# Mutational analysis of a minibinder against a DUF1893 protein

The surface covered by the binder consisted largely of loops, bordered by strands and helices, and mixed charged side chains with aromatic and aliphatic ones. It belonged to a DUF1893 domain-containing protein from a Spirochaetales bacterium.

Target sequence: MTPPHWFKGHTLEQPFSLALYDWDGNLLFSHTGRWLYPLLAAQNFIETNALDGEKLLLHDRIAGRAAAALTILMGLRVVKVDLMSSLATKLYTKHGVDFSYNTLVERIDCQTESLLSDQMSLEEIARFIEERVAHNLENSHPQ

Starting minibinder of 72 residues: NELADLSPAELRRRAENFLYSGGGFGGPDKTFAEERAYLQKQIARAKSPRKRRYWEVALEVLDEMERYEAAQ

Here is the predicted structure of the unmutated complex.
Amino acid sequence: MTPPHWFKGHTLEQPFSLALYDWDGNLLFSHTGRWLYPLLAAQNFIETNALDGEKLLLHDRIAGRAAAALTILMGLRVVKVDLMSSLATKLYTKHGVDFSYNTLVERIDCQTESLLSDQMSLEEIARFIEERVAHNLENSHPQ
Amino acid sequence: NELADLSPAELRRRAENFLYSGGGFGGPDKTFAEERAYLQKQIARAKSPRKRRYWEVALEVLDEMERYEAAQ
């Protein structure tokens, strides 16, 4: 499915790190956080509002392998990314996602990208991220 | 050294990407104070003026993120 022309040249509004749009260009969701937390919040938004991810457009600031796996599982099929890793493009190509990017790198220079492998399924990647989020909550500012 | 040839805008974009992808040691769990301490350590340990400048720019970006969040 070919994305609308306005999406090809779209620039994320500062200070968004992630935004979801409908096909007409209406902003449905935005987030300003770091790491995968904006994408996880987008997942919750899609689920809570019973939206069809295949009818949405995602503009993400940074996408590594984990971001790509989560995006695919959320049903999103049209994506623009400012900084994209080759590892993410492999997943998007394999799963028929229409994607574009401003900058391509071999891998995102972050811990999450280093801990995942090509042998992991989308579901295994998502489980790894879920477990990492649970550990983060356990370790943040104990009472 | 890839940092040596970057324009100021490109250097800033690189520092932004570092922070948005999770930041330094300890990853996304860090408070602004903890991330600031990490960046200050990198500034102190930097082996070249360009690498020091990169970390200084990252600290500027972090301060802007904190100010934005505080205004919400």

Each step mutated the parent, the best design up to that point. All structures and outcomes were computed, and none was measured experimentally.

## Step 1. Y20N

Binder Y20, in helix 1, lay against target S17, R34 and R61 and shared a backbone hydrogen bond with target W35. The binder carrying Y20N was predicted to underperform the parent by a wide margin. It could not be placed reliably, probably because the small, polar asparagine could not replace the ring's packing surface.

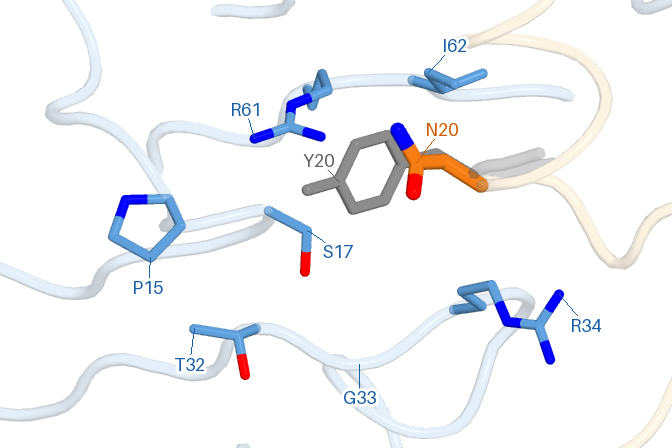
Y20N is shown with the old side chain gray, the new one orange and target residues, including S17, R34 and R61, blue. Here and below, any dashes link polar atoms that lie close in one sampled model; only those that persist from model to model count as bonds in the text.

## Step 2. T31F+E35F

Binder loop residue T31 had no steady target contact, while E35 in helix 2 formed a salt bridge with target R34. In the prediction, T31F+E35F appeared to disfavor binding strongly. No dependable pose emerged, and the added bulk could not be separated from the lost charge.

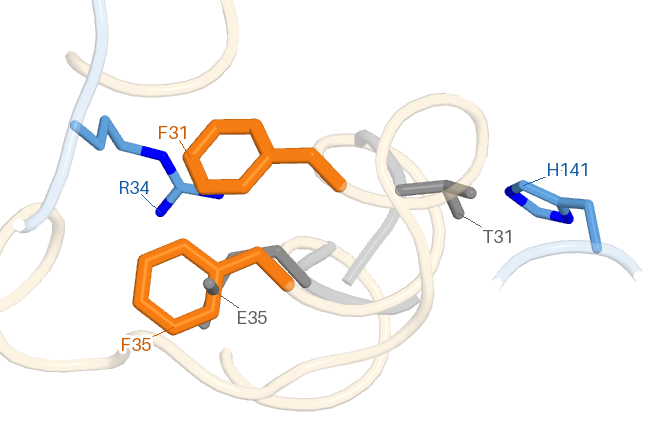
T31F+E35F is overlaid on the parent's pose near target R34 and H141.

## Step 3. N17E+Y68Q

Binder N17 in helix 1 rested on target I62 and L83, and Y68 in helix 3 on target P15 and T32. N17E+Y68Q yielded a binder expected to grip far less firmly than the parent. Its placement was uncertain. A charge beside hydrophobic residues, the missing ring, or both may have been responsible.

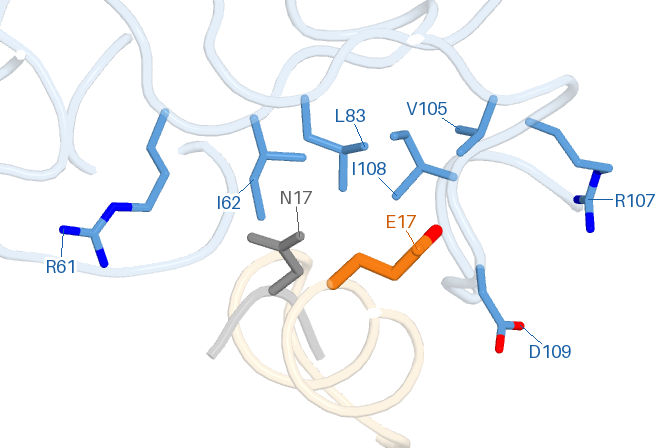
N17E is shown near target R61, I62 and L83.

## Step 4. E16L+M65F

Binder E16 in helix 1 formed a salt bridge with target R61, and M65 in helix 3 contacted target R34. The design carrying E16L+M65F fell far below the parent in predicted binding and had no reliable pose. Either the removed charge or the rigid new ring could have contributed.

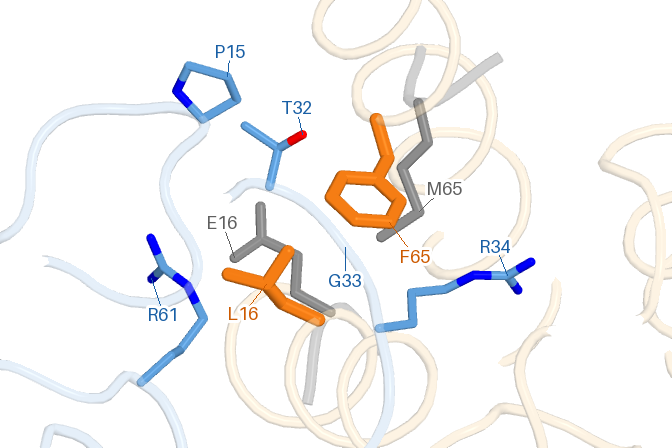
E16L+M65F is shown near target T32, R34 and R61.

## Step 5. L19I+G22L

Binder L19 in helix 1 made a backbone hydrogen bond to target R34, and loop residue G22 grazed target R34 and W35. Together, L19I+G22L appeared to disfavor modelled binding. The pose was unresolved, but a β-branched residue might have strained the helix, or leucine crowded the loop.

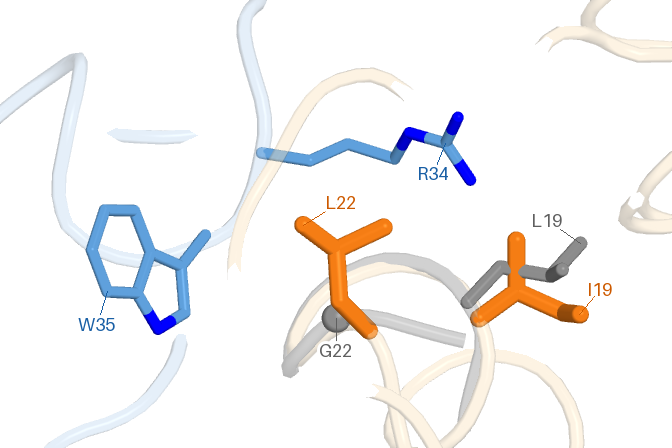
L19I+G22L is shown beside target R34 and W35.

## Step 6. E35Q

E35Q neutralized the binder glutamate that paired with target R34. It yielded a binder predicted to grip about as firmly as the parent, which was kept. Q35 only brushed that arginine, while binder P28 gained contact with target R132. The salt bridge therefore seemed dispensable, suggesting that charge loss alone did not explain step 2.

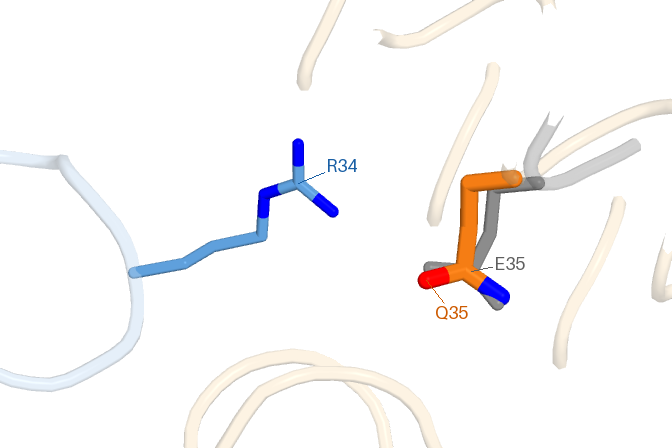
E35Q is shown beside target R34.

## Step 7. S21L+P28G

Binder S21 in helix 1 lightly contacted target W35, I62, I108 and C110, and loop residue P28 lay on target W35. The binder carrying S21L+P28G was computed to underperform the parent severely, with no convincing pose. Leucine may have overfilled a narrow space, or glycine loosened the loop.

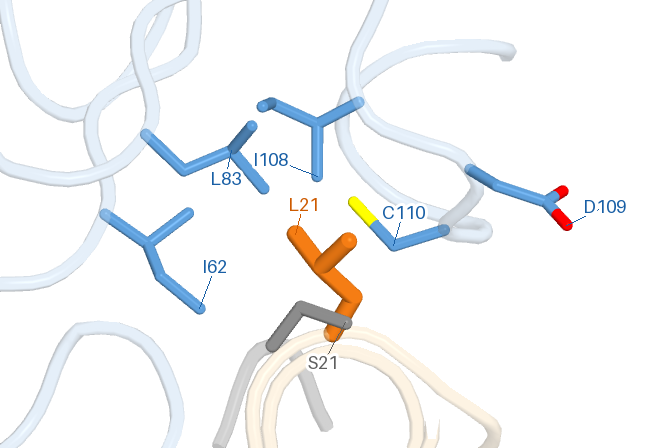
S21L is overlaid on the parent's pose near target I62, I108 and C110.

## Step 8. S21E+D29H

S21E+D29H changed the same serine along with binder loop residue D29, which touched target N136. The pair appeared strongly unfavorable to predicted binding. The complex was poorly defined. Burying a carboxylate among nonpolar side chains was a plausible cost, although the histidine's effect was not isolated.

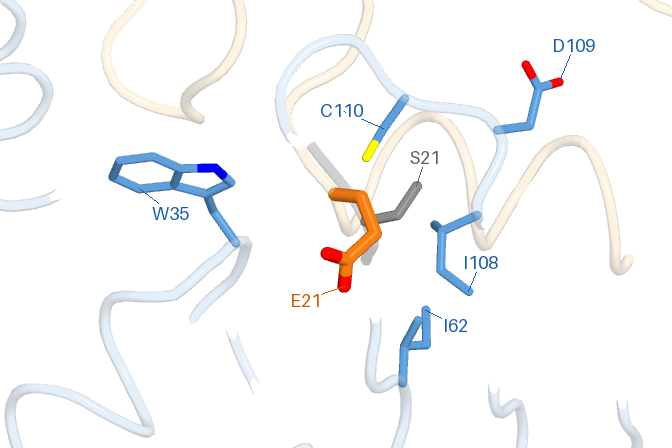
S21E is shown among target W35, I62, I108, D109 and C110.

## Step 9. N17R

N17R placed a long, cationic side chain where the binder's asparagine met target I62 and L83. The resulting binder was expected to hold the target far less firmly, and it lacked a dependable pose. Together with step 3, this suggested that the site suited a compact, neutral residue.

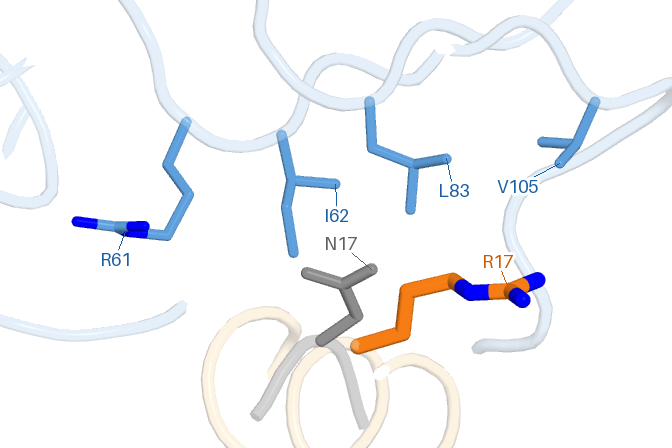
N17R is shown near target R61, I62, L83 and V105.

## Step 10. M65Q

Binder M65 leaned on target R34. Taken on its own, M65Q appeared to disfavor computed binding sharply, and no reliable placement was found. Because glutamine is similar in length to methionine, the likely cost was polarity where nonpolar packing had been useful.

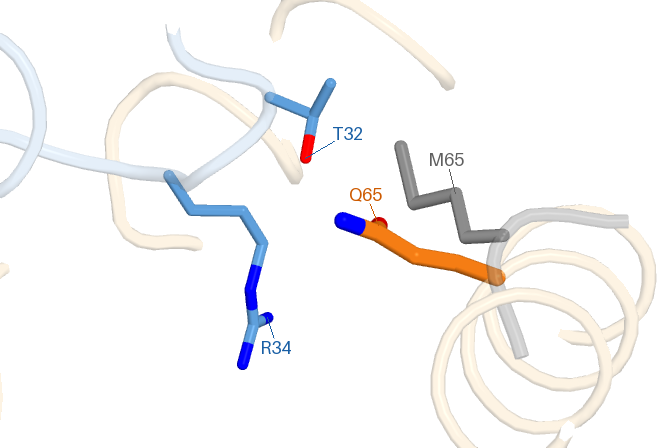
M65Q is shown beside target T32 and R34.

## Step 11. G27I

G27, in the loop after the binder's first helix, made no lasting target contact. The binder carrying G27I was predicted to outperform the parent and replaced it. I27 packed against target W35, Y37 and N136, so the gain probably came from covering aromatic surface that glycine could not reach.

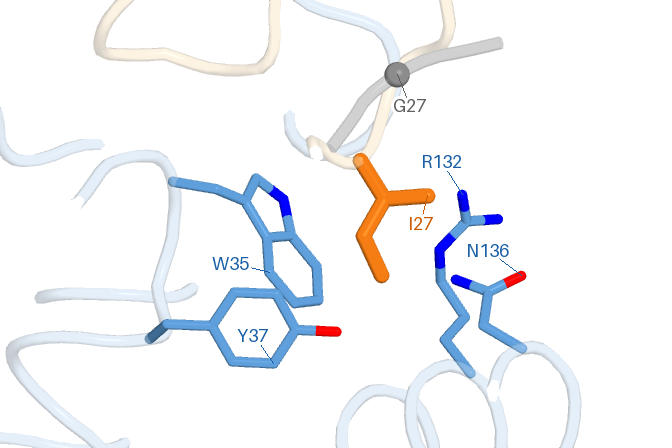
G27I is shown with target W35, Y37, R132 and N136.

## Step 12. G26D+L62F

Binder loop residue G26 skimmed target W35, Q111, T112 and R132, and L62 in helix 3 scarcely reached target R34. In the model, G26D+L62F appeared to disfavor binding strongly.

D26 nevertheless hydrogen-bonded to target W35 and T112, packed against Q111 and formed a salt bridge with R132, while binder F62 remained peripheral. Elsewhere, binder N17, P28 and D29 lost interactions with target I62, R34 and Y37, respectively. The new polar contacts may not have repaid these losses and the cost of desolvating aspartate, though phenylalanine could also have contributed.

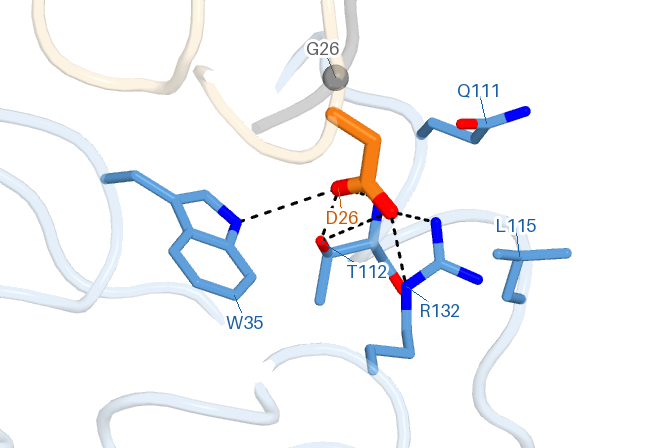
G26D is shown among target W35, Q111, T112 and R132.

## Step 13. F25L+E34R

Binder loop residue F25 made marginal contact with target Q111, and E34 in helix 2 had no stable target partner. F25L+E34R yielded a binder predicted to grip more firmly, and both mutations were carried forward.

Neither new side chain added contacts. Binder L19 lost its backbone hydrogen bond to target R34, and binder D29 its interactions with target Y37. The contacts thus did not explain the improvement.

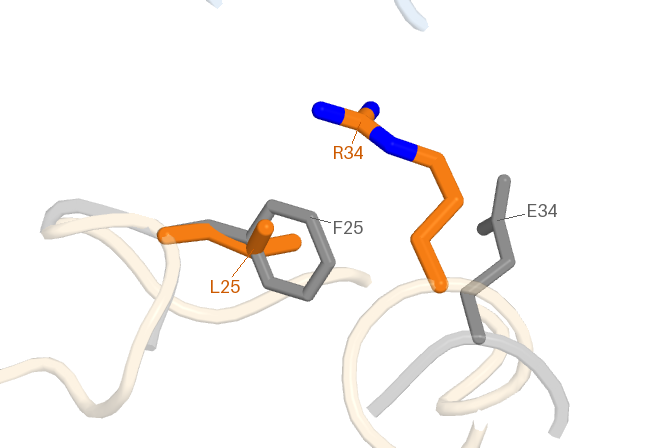
F25L+E34R is shown with no target residue close enough to draw.

## Step 14. F18K

F18, in binder helix 1, had no persistent target contact. The binder carrying F18K greatly underperformed the parent in predicted binding.

K18 formed a salt bridge with target D109 and hydrogen-bonded to its backbone. Other contacts shifted: binder N17, S21 and I27 lost target I62, C110 and Y37, respectively, while S21 gained target I62 and I27 gained target R132. The phenylalanine may have supported the binder's own fold in a way that an added ion pair could not offset.

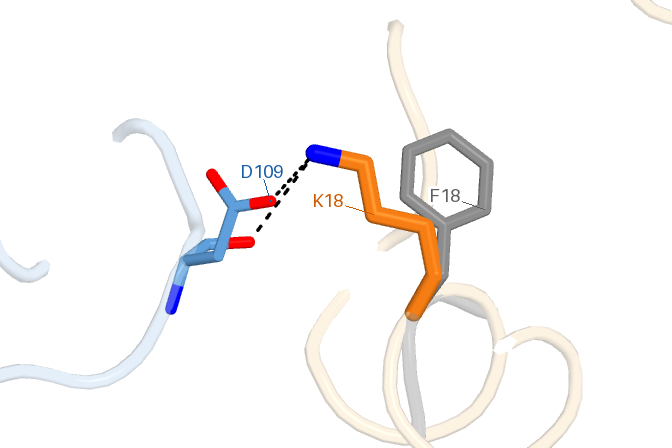
F18K is shown beside target D109.

## Step 15. G26A

G26A added a methyl group to the binder glycine lying near target W35, Q111, T112 and R132. On its own, it appeared to disfavor modelled binding heavily, leaving no trustworthy pose. Consistent with step 12, the loop probably needed either glycine's small size or its unusual backbone angles.

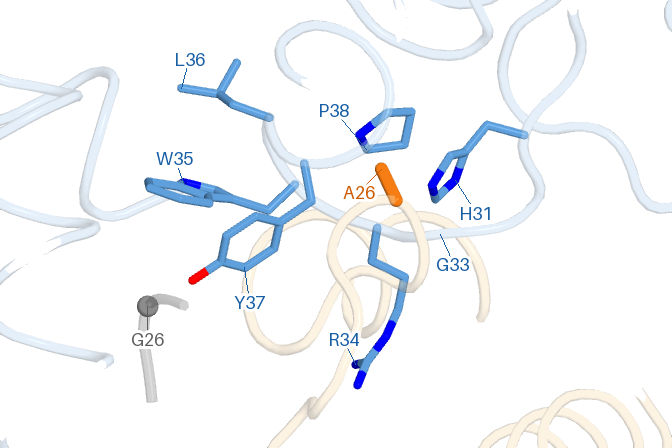
G26A is overlaid on the parent's pose near target R34, W35, L36 and Y37.

## Step 16. Y20F+M65I

In the parent, Y20 contacted target S17, G33, R34 and R61, and M65 touched target R34. Y20F+M65I yielded a binder expected to grip more firmly, which became the parent.

Both replacements preserved these contacts, and F20 kept the backbone hydrogen bond with target W35. The tyrosine hydroxyl thus seemed unnecessary. Easier burial of the ring or a better fit of isoleucine might explain the gain, but neither mutation was tested alone.

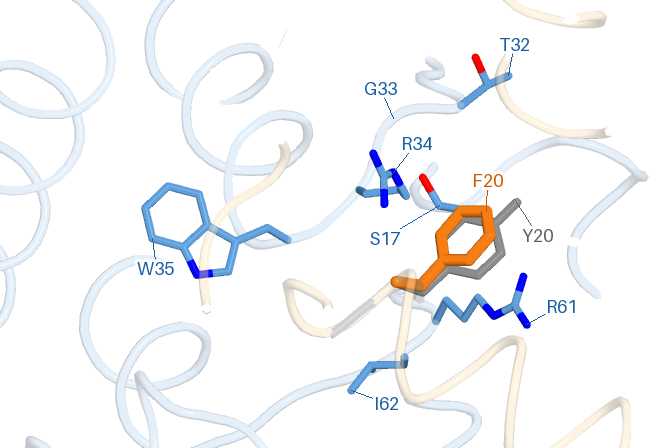
Y20F is shown with target S17, G33, R34, W35 and R61.

## Step 17. I27A+P28G

Binder I27 covered target W35, Y37 and N136, while P28 lay against target R34, W35 and Y37 and made a backbone hydrogen bond to N136. The binder carrying I27A+P28G was predicted to bind far more weakly than the parent.

A27 touched target W35 and R132, and G28 made only a backbone hydrogen bond to target Y37. New contacts arose elsewhere, but binder N17, S21 and I65 lost interactions with target R61, C110 and R34, respectively. A less bulky, more flexible loop probably seated the binder less well.

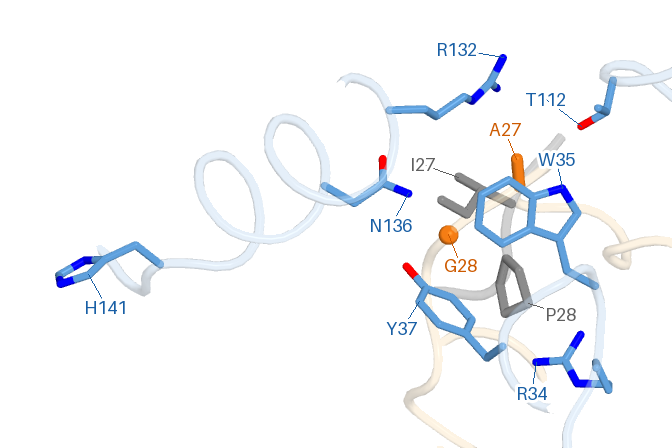
I27A+P28G is shown near target W35, Y37, R132 and N136.

## The resulting design and the target's preferences

The best design came from step 16 and carried Y20F+F25L+G27I+E34R+M65I. Its predicted binding was far better than that of the starting design, and its interface was modelled with confidence.

Final sequence: NELADLSPAELRRRAENFLFSGGGLGIPDKTFARERAYLQKQIARAKSPRKRRYWEVALEVLDEIERYEAAQ

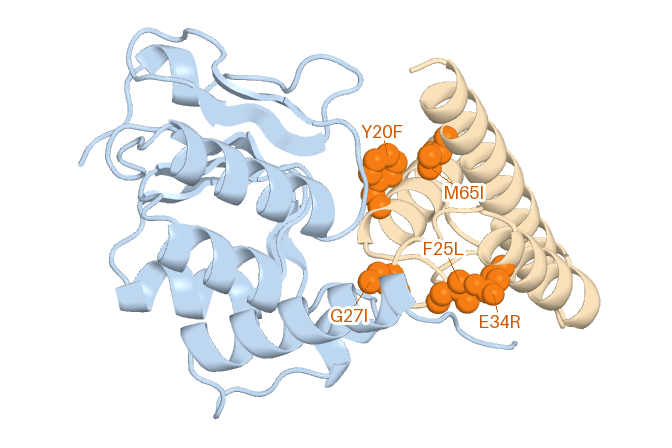
The final complex is shown with the target pale blue, the binder pale orange and the side chains changed from the start as orange spheres.

The predictions favored a binder built around target R34 and W35. In helix 1, they favored an aromatic ring at position 20 and small, neutral residues at 17 and 21, facing target I62, L83 and C110. In the following loop, they favored glycine at 26, then isoleucine and proline over target W35 and Y37. In helix 3, a nonpolar side chain such as isoleucine or methionine suited position 65. Binder E16 and Y68 kept their contacts with target R61 and with target P15 and T32, although neither was tested alone, whereas binder E35 tolerated glutamine.

The predictions argued against charge at binder position 17, a side chain at 26, amides at 20 or 65, and lysine in place of F18. Paired mutations also counted against enlarging S21 or trimming I27 and P28. Overall, they favored nonpolar coverage of the target's aromatic patch, while the variants that added salt bridges and disturbed existing packing fared much worse.